Student: The binder covers a largely helical, acid-rich surface of a bacterial sensory transduction regulator.

The target is: MSHLDYIRTVEDAFKKLGINPNDAKAPIQGAWIFKRGSATIRVMLNSTPTSEGEQKTLAMMAHISEMPRRKQRQFFRRLLEMNSSFITERFEIFDNEIYLTASRYLEGLDSDEVVDMMKEISETADFVDDRIKKEFADAFGPPQPKSKK

The starting antibody Fv is: VH: DVQLQESGPSLVKPSQTLSLTCSVTGDSVSTSYWSWIRKFPGNRLEYMGYVDSSGRTNYNPSLKSRISITRDTSKNQYYLDLNSVTTEDTATYYCANLKRYYWGQGTLVTVSA VL: DIVLTQSPATLSVTPGNSVSLSCRASQSVPIALHWYQQKSHESPRLLIKYIDVLQSGIPSRFSGSGSGTDFTLSINSVETEDFGMYFCQQQHRGQITFGGGTKLEIK

Predicted starting complex, target first:
């Protein structure tokens, strides 16, 4: 399938969700941004050189949080532990912020699978965002100043 | 609406292969992952395995030598084959999607001579 | 694999009273711990996913809690429609296990 065929596949998925693809388009061709629930989701078609040729993938990324200012070791351990509970999604650090990511190869991709990925990542991002805010409420914001004498 | 329906024999003889079909409507077996679960007499549930969107499988290690889960995307069906059954395989068999929490109605399979 | 032990095996309760059902894991379950109800001749119905997220259409008298290895399903003011089997389920590294179940029955 051509790059334009994959773009059409993703745009058909947006239509199935009731989203006008033109409203979701990002400035770079083959990228989209949409909101579902409280989550903002980025969708990207990627082609990455490898030793075996080009690897073509669909990736989705939901922003979860900025980098925490405190308790980073406990925070990262918690995210890595939660990764073991998901089959199709994982936490990642991207551009020094926290994202939930799902990806797959483009070969054989159809619009129903894209719809499924869009729904799943948005639902997971919503509940995880709430969970992280609850568990790590004191990890964000400025450091507590030390007492003055 | 998504609907899952099990079909196949209700009686299987020991040492034979138990073969079941799950027919899916309202969703596509080419997406997500699709599971088989069984409930024994005495109400114990056992996860058996799944097949994913690329046709790859994940099996309960206790069944790995005897189980096969496959799919036919053109019929929108997926299948369970359990080899070399014994009376201990008597159970109600469910097809299910455990990512989206859809379950079939279940079908009782009795293994007896 | 993570073994889930539910207790008690049978819980007899008068409608209107509150109950708690225990699910104990042999290893820590990070987040994917779910609760199902199964009534006679029905398929399992999801009540709570990811420890404490109540599903749409499930009465607010149901709640989930816990962390690590100890998890609880609570039912405030049990109603007659609540009698049946309750199962916990976990997912870890692609492996899925169910607890042995708790039968909730009328006292």
């Amino acid at each position: 399938m051509s790059h334009l065929d994959y773009i059409r596949t993703v745009e058909d998925a947006f239509k199935k969700l009731g989203i006008n693809p033109n409203d979701a388009k990002a400035p770079i061709q083959g990228a989209w941004i949409f909101k579902r629930g409280s989550a903002t989701i980025r969708v990207m078609l990627n082609s990455t050189p490898t030793s075996e040729g080009e690897q073509k993938t669909l990736a989705m990324m939901a922003h979860i949080s900025e980098m925490p200012r405190r308790k980073q070791r406990q925070f990262f351990r918690r995210l890595l532990e939660m990764n073991s509970s998901f089959i199709t999604e994982r936490f990642e650090i991207f551009d020094n912020e926290i994202y939930l990511t799902a990806s797959r190869y483009l070969e054989g991709l159809d619009s129903d699978e894209v719809v499924d990925m869009m729904k799943e990542i948005s639902e997971t991002a919503d509940f995880v965002d709430d969970r992280i805010k609850k568990e790590f409420a004191d990890a964000f914001g400025p450091p507590q100043p030390k007492s003055k004498k | 609406d998504v609907q899952l329906q099990e079909s196949g024999p209700s009686l299987v003889k020991p040492s034979q292969t138990l073969s079941l079909t799950c027919s899916v409507t309202g969703d596509s077996v080419s997406t997500s992952y699709w599971s088989w679960i069984r409930k024994f007499p005495g109400n114990r549930l056992e996860y058996m395995g799944y097949v994913d969107s690329s046709g790859r499988t994940n099996y309960n290690p206790s069944l790995k030598s005897r189980i096969s889960i496959t799919r036919d995307t053109s019929k929108n069906q997926y299948y369970l084959d359990l080899n070399s059954v014994t009376t201990e395989d008597t159970a109600t068999y469910y097809c299910a999607n455990l990512k989206r929490y859809y379950w079939g109605q279940g079908t009782l399979v009795t293994v007896s001579a | 694999d993570i073994v889930l032990t539910q207790s008690p095996a049978t819980l007899s309760v008068t409608p209107g009273n509150s109950v708690s059902l225990s699910c104990r894991a042999s290893q820590s379950v990070p987040i994917a711990l779910h609760w199902y109800q199964q009534k006679s001749h029905e398929s399992p119905r999801l009540l709570i996913k990811y420890i404490d997220v109540l599903q749409s259409g499930i009465p607010s008298r149901f709640s989930g809690s816990g962390s690590g290895t100890d998890f609880t399903l609570s039912i405030n003011s049990v109603e007659t429609e609540d009698f049946g089997m309750y199962f916990c389920q976990q997912q870890h590294r692609g492996q899925i296990t169910f607890g042995g179940g708790t039968k909730l029955e009328i006292k």

Numbering is sequential along each chain. How do they meet?

Tutor: The heavy chain faces the target's acidic stretch from Asp110 to Glu120, and the light chain covers Arg78 to Ile87, Phe127 and Arg131. All structures and binding outcomes here are computed, not measured.

Student: True or false: heavy T31G, K99R and R100Y together cost predicted binding.

Tutor: False; the mutant gains and becomes the incumbent. Heavy Arg99 gives up lysine's salt bridge to target Asp116, keeps the one to Glu120 and reaches Glu123 and Thr124. Heavy Tyr100 hydrogen-bonds to Asp116 in place of a salt bridge. Heavy Gly31 largely sheds threonine's packing, while nearby Ser28 settles against target Asp112. No single replacement can take the credit.

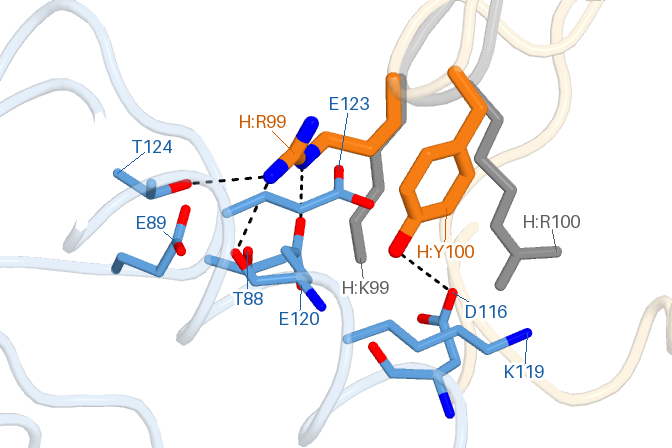
Heavy K99R and R100Y near target Asp116, Glu120 and Glu123, with old side chains gray, new ones orange and target residues blue. The close-ups each come from a single predicted structure, whose polar contacts are dashed; the text counts only contacts that most of the models share.

Student: Should heavy S32L with Y100K bind worse than the incumbent?

Tutor: No, it should bind better, so both are kept. Heavy Leu32 retains the backbone hydrogen bond to target Asp116 and adds packing there. Heavy Lys100 trades tyrosine's hydrogen bonds for a salt bridge to that same aspartate. Either or both may help.

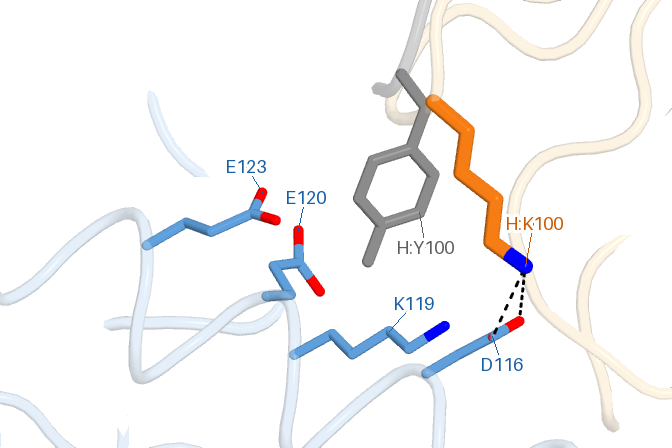
Heavy Y100K near target Asp116 and Glu120.

Student: Is predicted binding impaired by heavy G31K?

Tutor: Yes, impaired. Where glycine only grazes the target, lysine forms salt bridges with Asp110 and Asp112. But heavy Ser28 loses its hold on Asp112, and heavy Leu32 its hydrogen bond to Asp116. The long side chain probably crowds this loop.

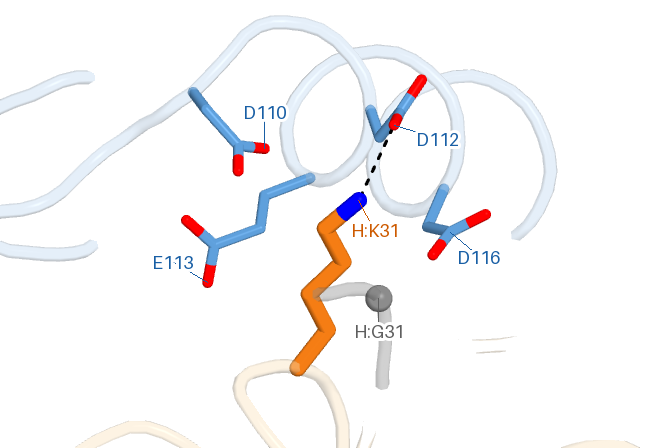
Heavy G31K near target Asp110, Asp112 and Glu113.

Student: True or false: heavy L32I with light P30N and D52P costs predicted binding.

Tutor: True, a great deal. In the incumbent these positions contact target Asp116, Arg78 and Glu81, and Arg131, respectively. The mutant has no reliable placement, so its contacts cannot tell us why.

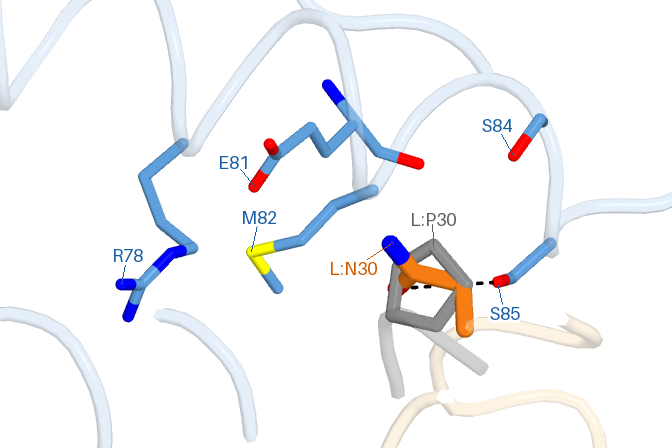
Light P30N near target Arg78 and Glu81.

Student: Would light P30Y be expected to bind worse than the incumbent?

Tutor: Yes, worse. Tyrosine lies against target Glu81 as proline does, but the backbone hydrogen bond to Arg78 goes. The binder shifts, and heavy Leu32 leaves target Asp116. Proline's rigid ring may hold the light loop in a shape that suits this helix.

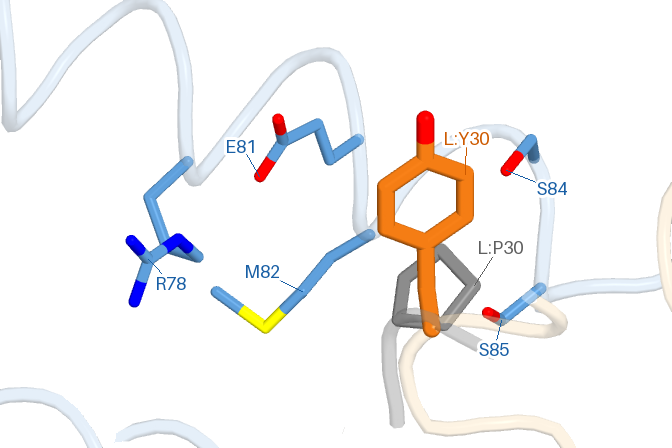
Light P30Y near target Arg78 and Glu81.

Student: Do heavy G31S and Y50F with light A32F impair modelled binding?

Tutor: Yes, severely, and no trustworthy pose emerges. In the incumbent, heavy Tyr50 rests on target Ile87, while heavy Gly31 and light Ala32 only brush the target. Enlarging those small residues might cause crowding, but the three effects cannot be separated.

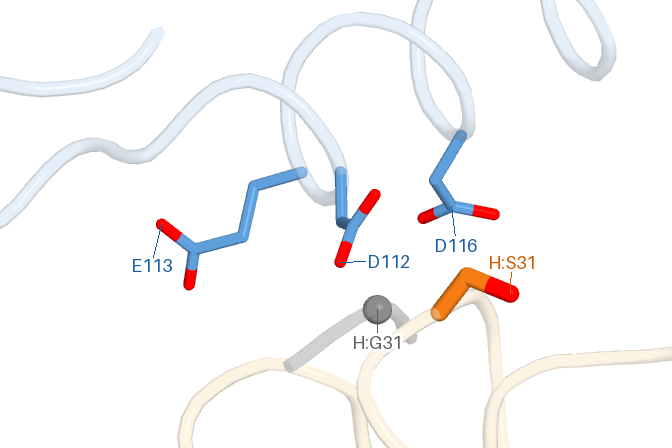
Heavy G31S near target Asp112, Glu113 and Asp116.

Student: True or false: heavy S30D and Y33D with light Y50P cost predicted binding.

Tutor: True; the loss is large and the pose uncertain. The mutant removes heavy Tyr33, which lies on target Ile87 and Glu120, and light Tyr50, which lies on Phe127. It also brings negative charges toward an acidic surface. Any of these could contribute.

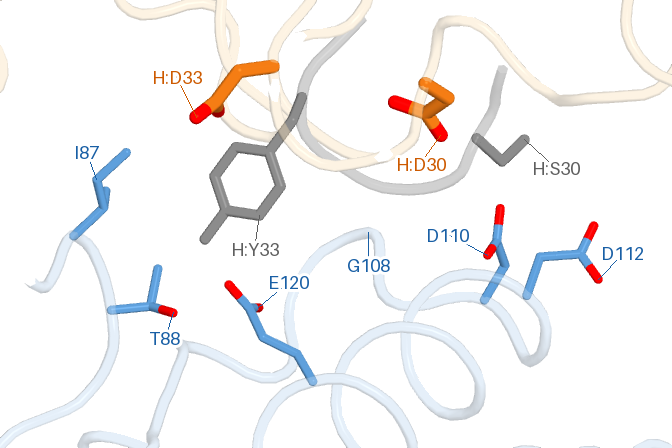
Heavy Y33D and S30D near target Ile87, Asp110, Asp112 and Glu120.

Student: Should heavy Y33N bind worse than the incumbent?

Tutor: Yes, it should. Tyrosine packs against target Ile87 and Glu120 and hydrogen-bonds to Thr88 and Glu120, whereas asparagine scarcely reaches Ile87. The position seems to need a large ring with a polar tip.

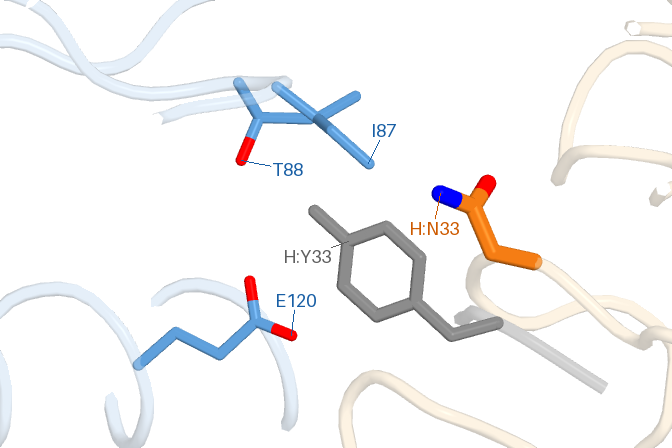
Heavy Y33N near target Ile87, Thr88 and Glu120.

Student: Is predicted binding impaired by heavy G31E?

Tutor: Yes, greatly. Glutamate puts a negative charge beside target Asp112 and Asp116, and heavy Ser28 again loses Asp112. Repulsion probably adds to the crowding suspected with lysine.

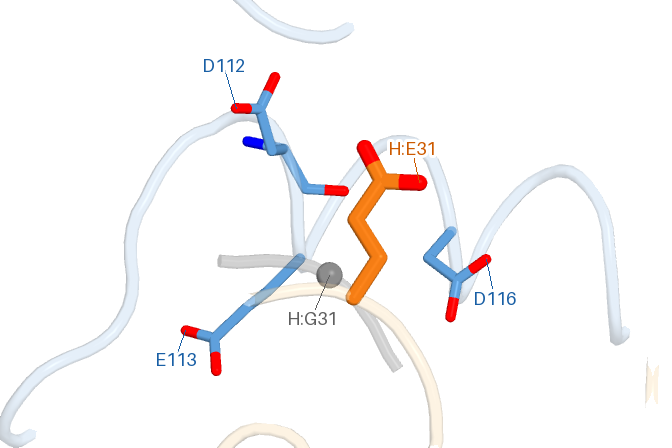
Heavy G31E near target Asp112 and Asp116.

Student: True or false: light D52P alone costs predicted binding.

Tutor: True, and heavily. Aspartate forms a salt bridge with target Arg131, which proline hardly meets. Lost charge pairing, a constrained backbone or both may be responsible. This replacement could by itself account for the loss in the earlier triple mutant containing it.

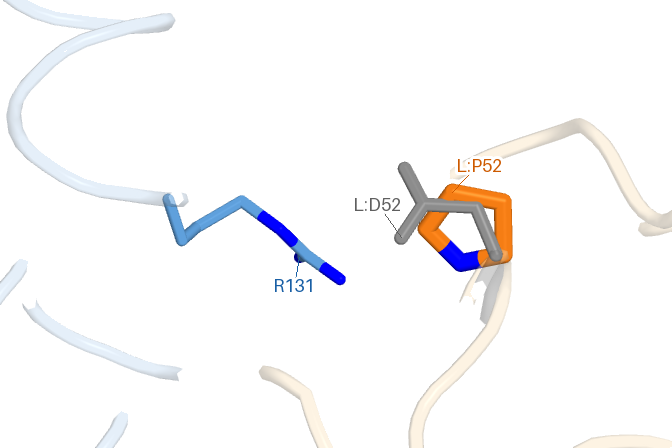
Light D52P near target Arg131.

Student: Is heavy G55R expected to bind worse than the incumbent?

Tutor: No, better, and it becomes the new incumbent. Neither glycine nor arginine makes a lasting target contact, although light Val53 gains packing on target Phe127. The contacts do not really explain the gain; long-range attraction to the acidic surface is one possibility.

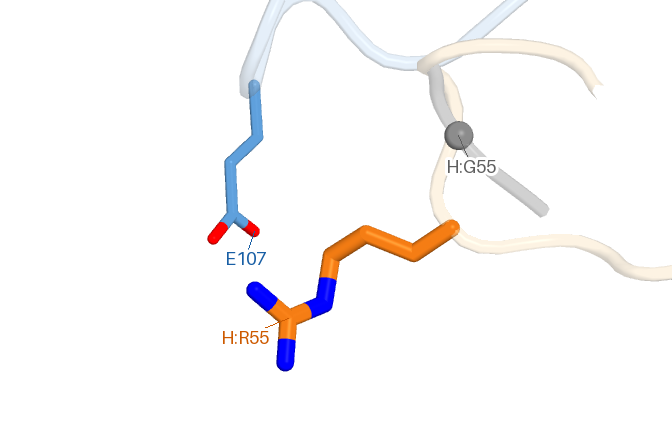
Heavy G55R and target Glu107, with the old binder laid onto the new pose.

Student: Do heavy G31R and S53D together impair modelled binding?

Tutor: Yes, they do. Unlike glycine, heavy Arg31 forms salt bridges with target Asp110, Glu113 and Asp116, yet heavy Ser28 and Ser30 come off Asp112. Heavy Asp53 also loses serine's hydrogen bond to target Glu113. The result fits crowding at heavy 31, though either replacement may be responsible.

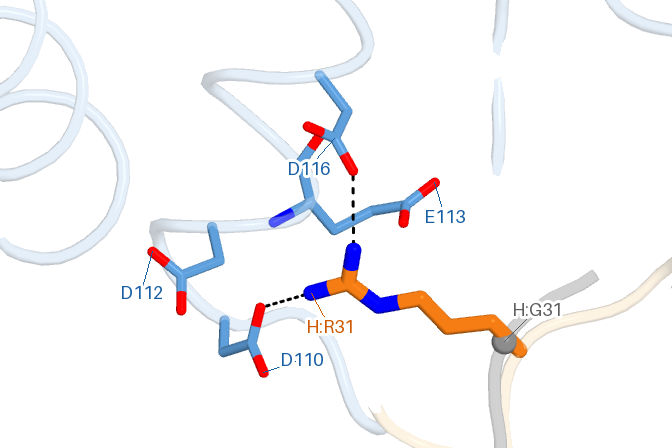
Heavy G31R near target Asp110, Asp112, Glu113 and Asp116, with the old binder laid onto the new pose.

Student: True or false: heavy R99N costs predicted binding.

Tutor: False; binding stays about the same, and the incumbent keeps arginine. Asparagine gives up the salt bridge to target Glu120 and the hydrogen bond to Thr124, while heavy Tyr33 gains one to Thr88. Arginine's contacts apparently matter less than their appearance suggests.

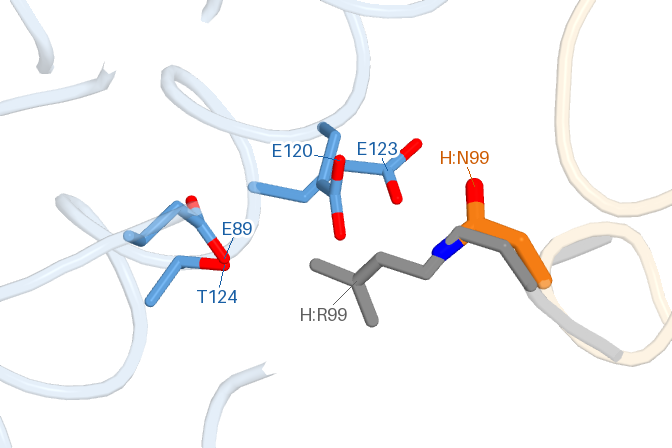
Heavy R99N near target Glu120 and Thr124.

Student: Should light P30R bind worse than the incumbent?

Tutor: Yes, it should be far worse. Arginine adds a salt bridge to target Glu81 but, like tyrosine, loses the backbone hydrogen bond to Arg78. That again suggests proline's shape matters more than an added charge pair.

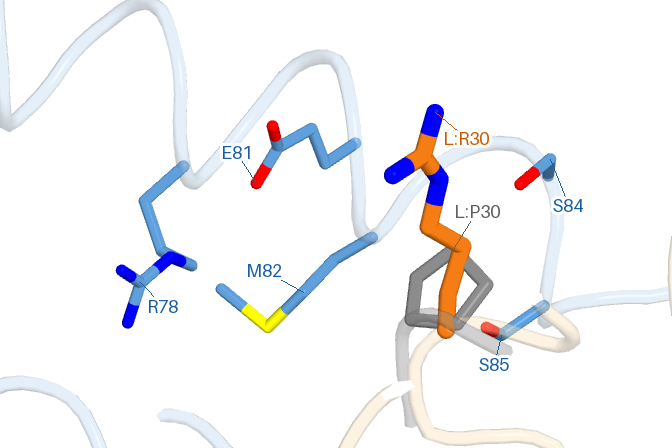
Light P30R near target Arg78 and Glu81.

Student: Which design is best overall?

Tutor: The one carrying heavy T31G, S32L, G55R, K99R and R100K, with the light chain unchanged. It is predicted to bind far better than the start, with a confidently modelled interface.

Its sequence is: VH: DVQLQESGPSLVKPSQTLSLTCSVTGDSVSGLYWSWIRKFPGNRLEYMGYVDSSRRTNYNPSLKSRISITRDTSKNQYYLDLNSVTTEDTATYYCANLRKYYWGQGTLVTVSA VL: DIVLTQSPATLSVTPGNSVSLSCRASQSVPIALHWYQQKSHESPRLLIKYIDVLQSGIPSRFSGSGSGTDFTLSINSVETEDFGMYFCQQQHRGQITFGGGTKLEIK

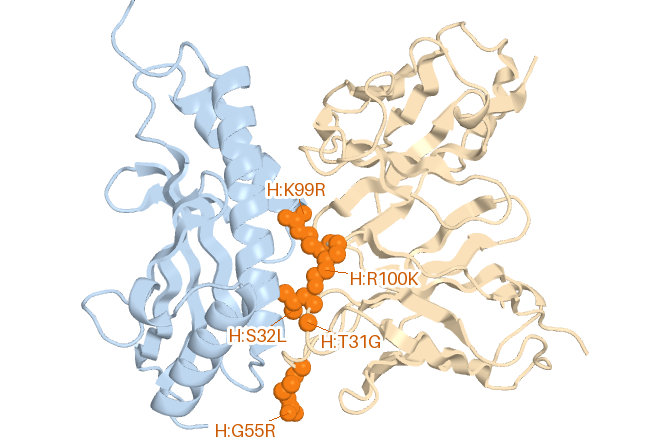
The final complex, target pale blue and binder pale orange, with side chains that differ from the start as orange spheres.

Student: So what does this target want from a binder?

Tutor: Along the acidic helix, the predictions favor glycine at heavy 31, apparently leaving room for heavy Ser28 to meet target Asp112. They favor heavy Leu32 and Lys100, as a pair, at target Asp116, and heavy Tyr33 across Ile87 and Glu120. Arginine is preferred to glycine at heavy 55 for unclear reasons, while heavy 99 accepts arginine or asparagine.

On the light chain, they favor Pro30 beside target Arg78 and Glu81, and Asp52 paired with Arg131. Light Ile31 and Tyr50 cover target Phe127, though neither is tested alone. The predictions argue against long side chains at heavy 31, especially acidic ones, against shrinking heavy Tyr33, and against proline at light 52. A new salt bridge is no guarantee of better predicted binding when it displaces existing contacts.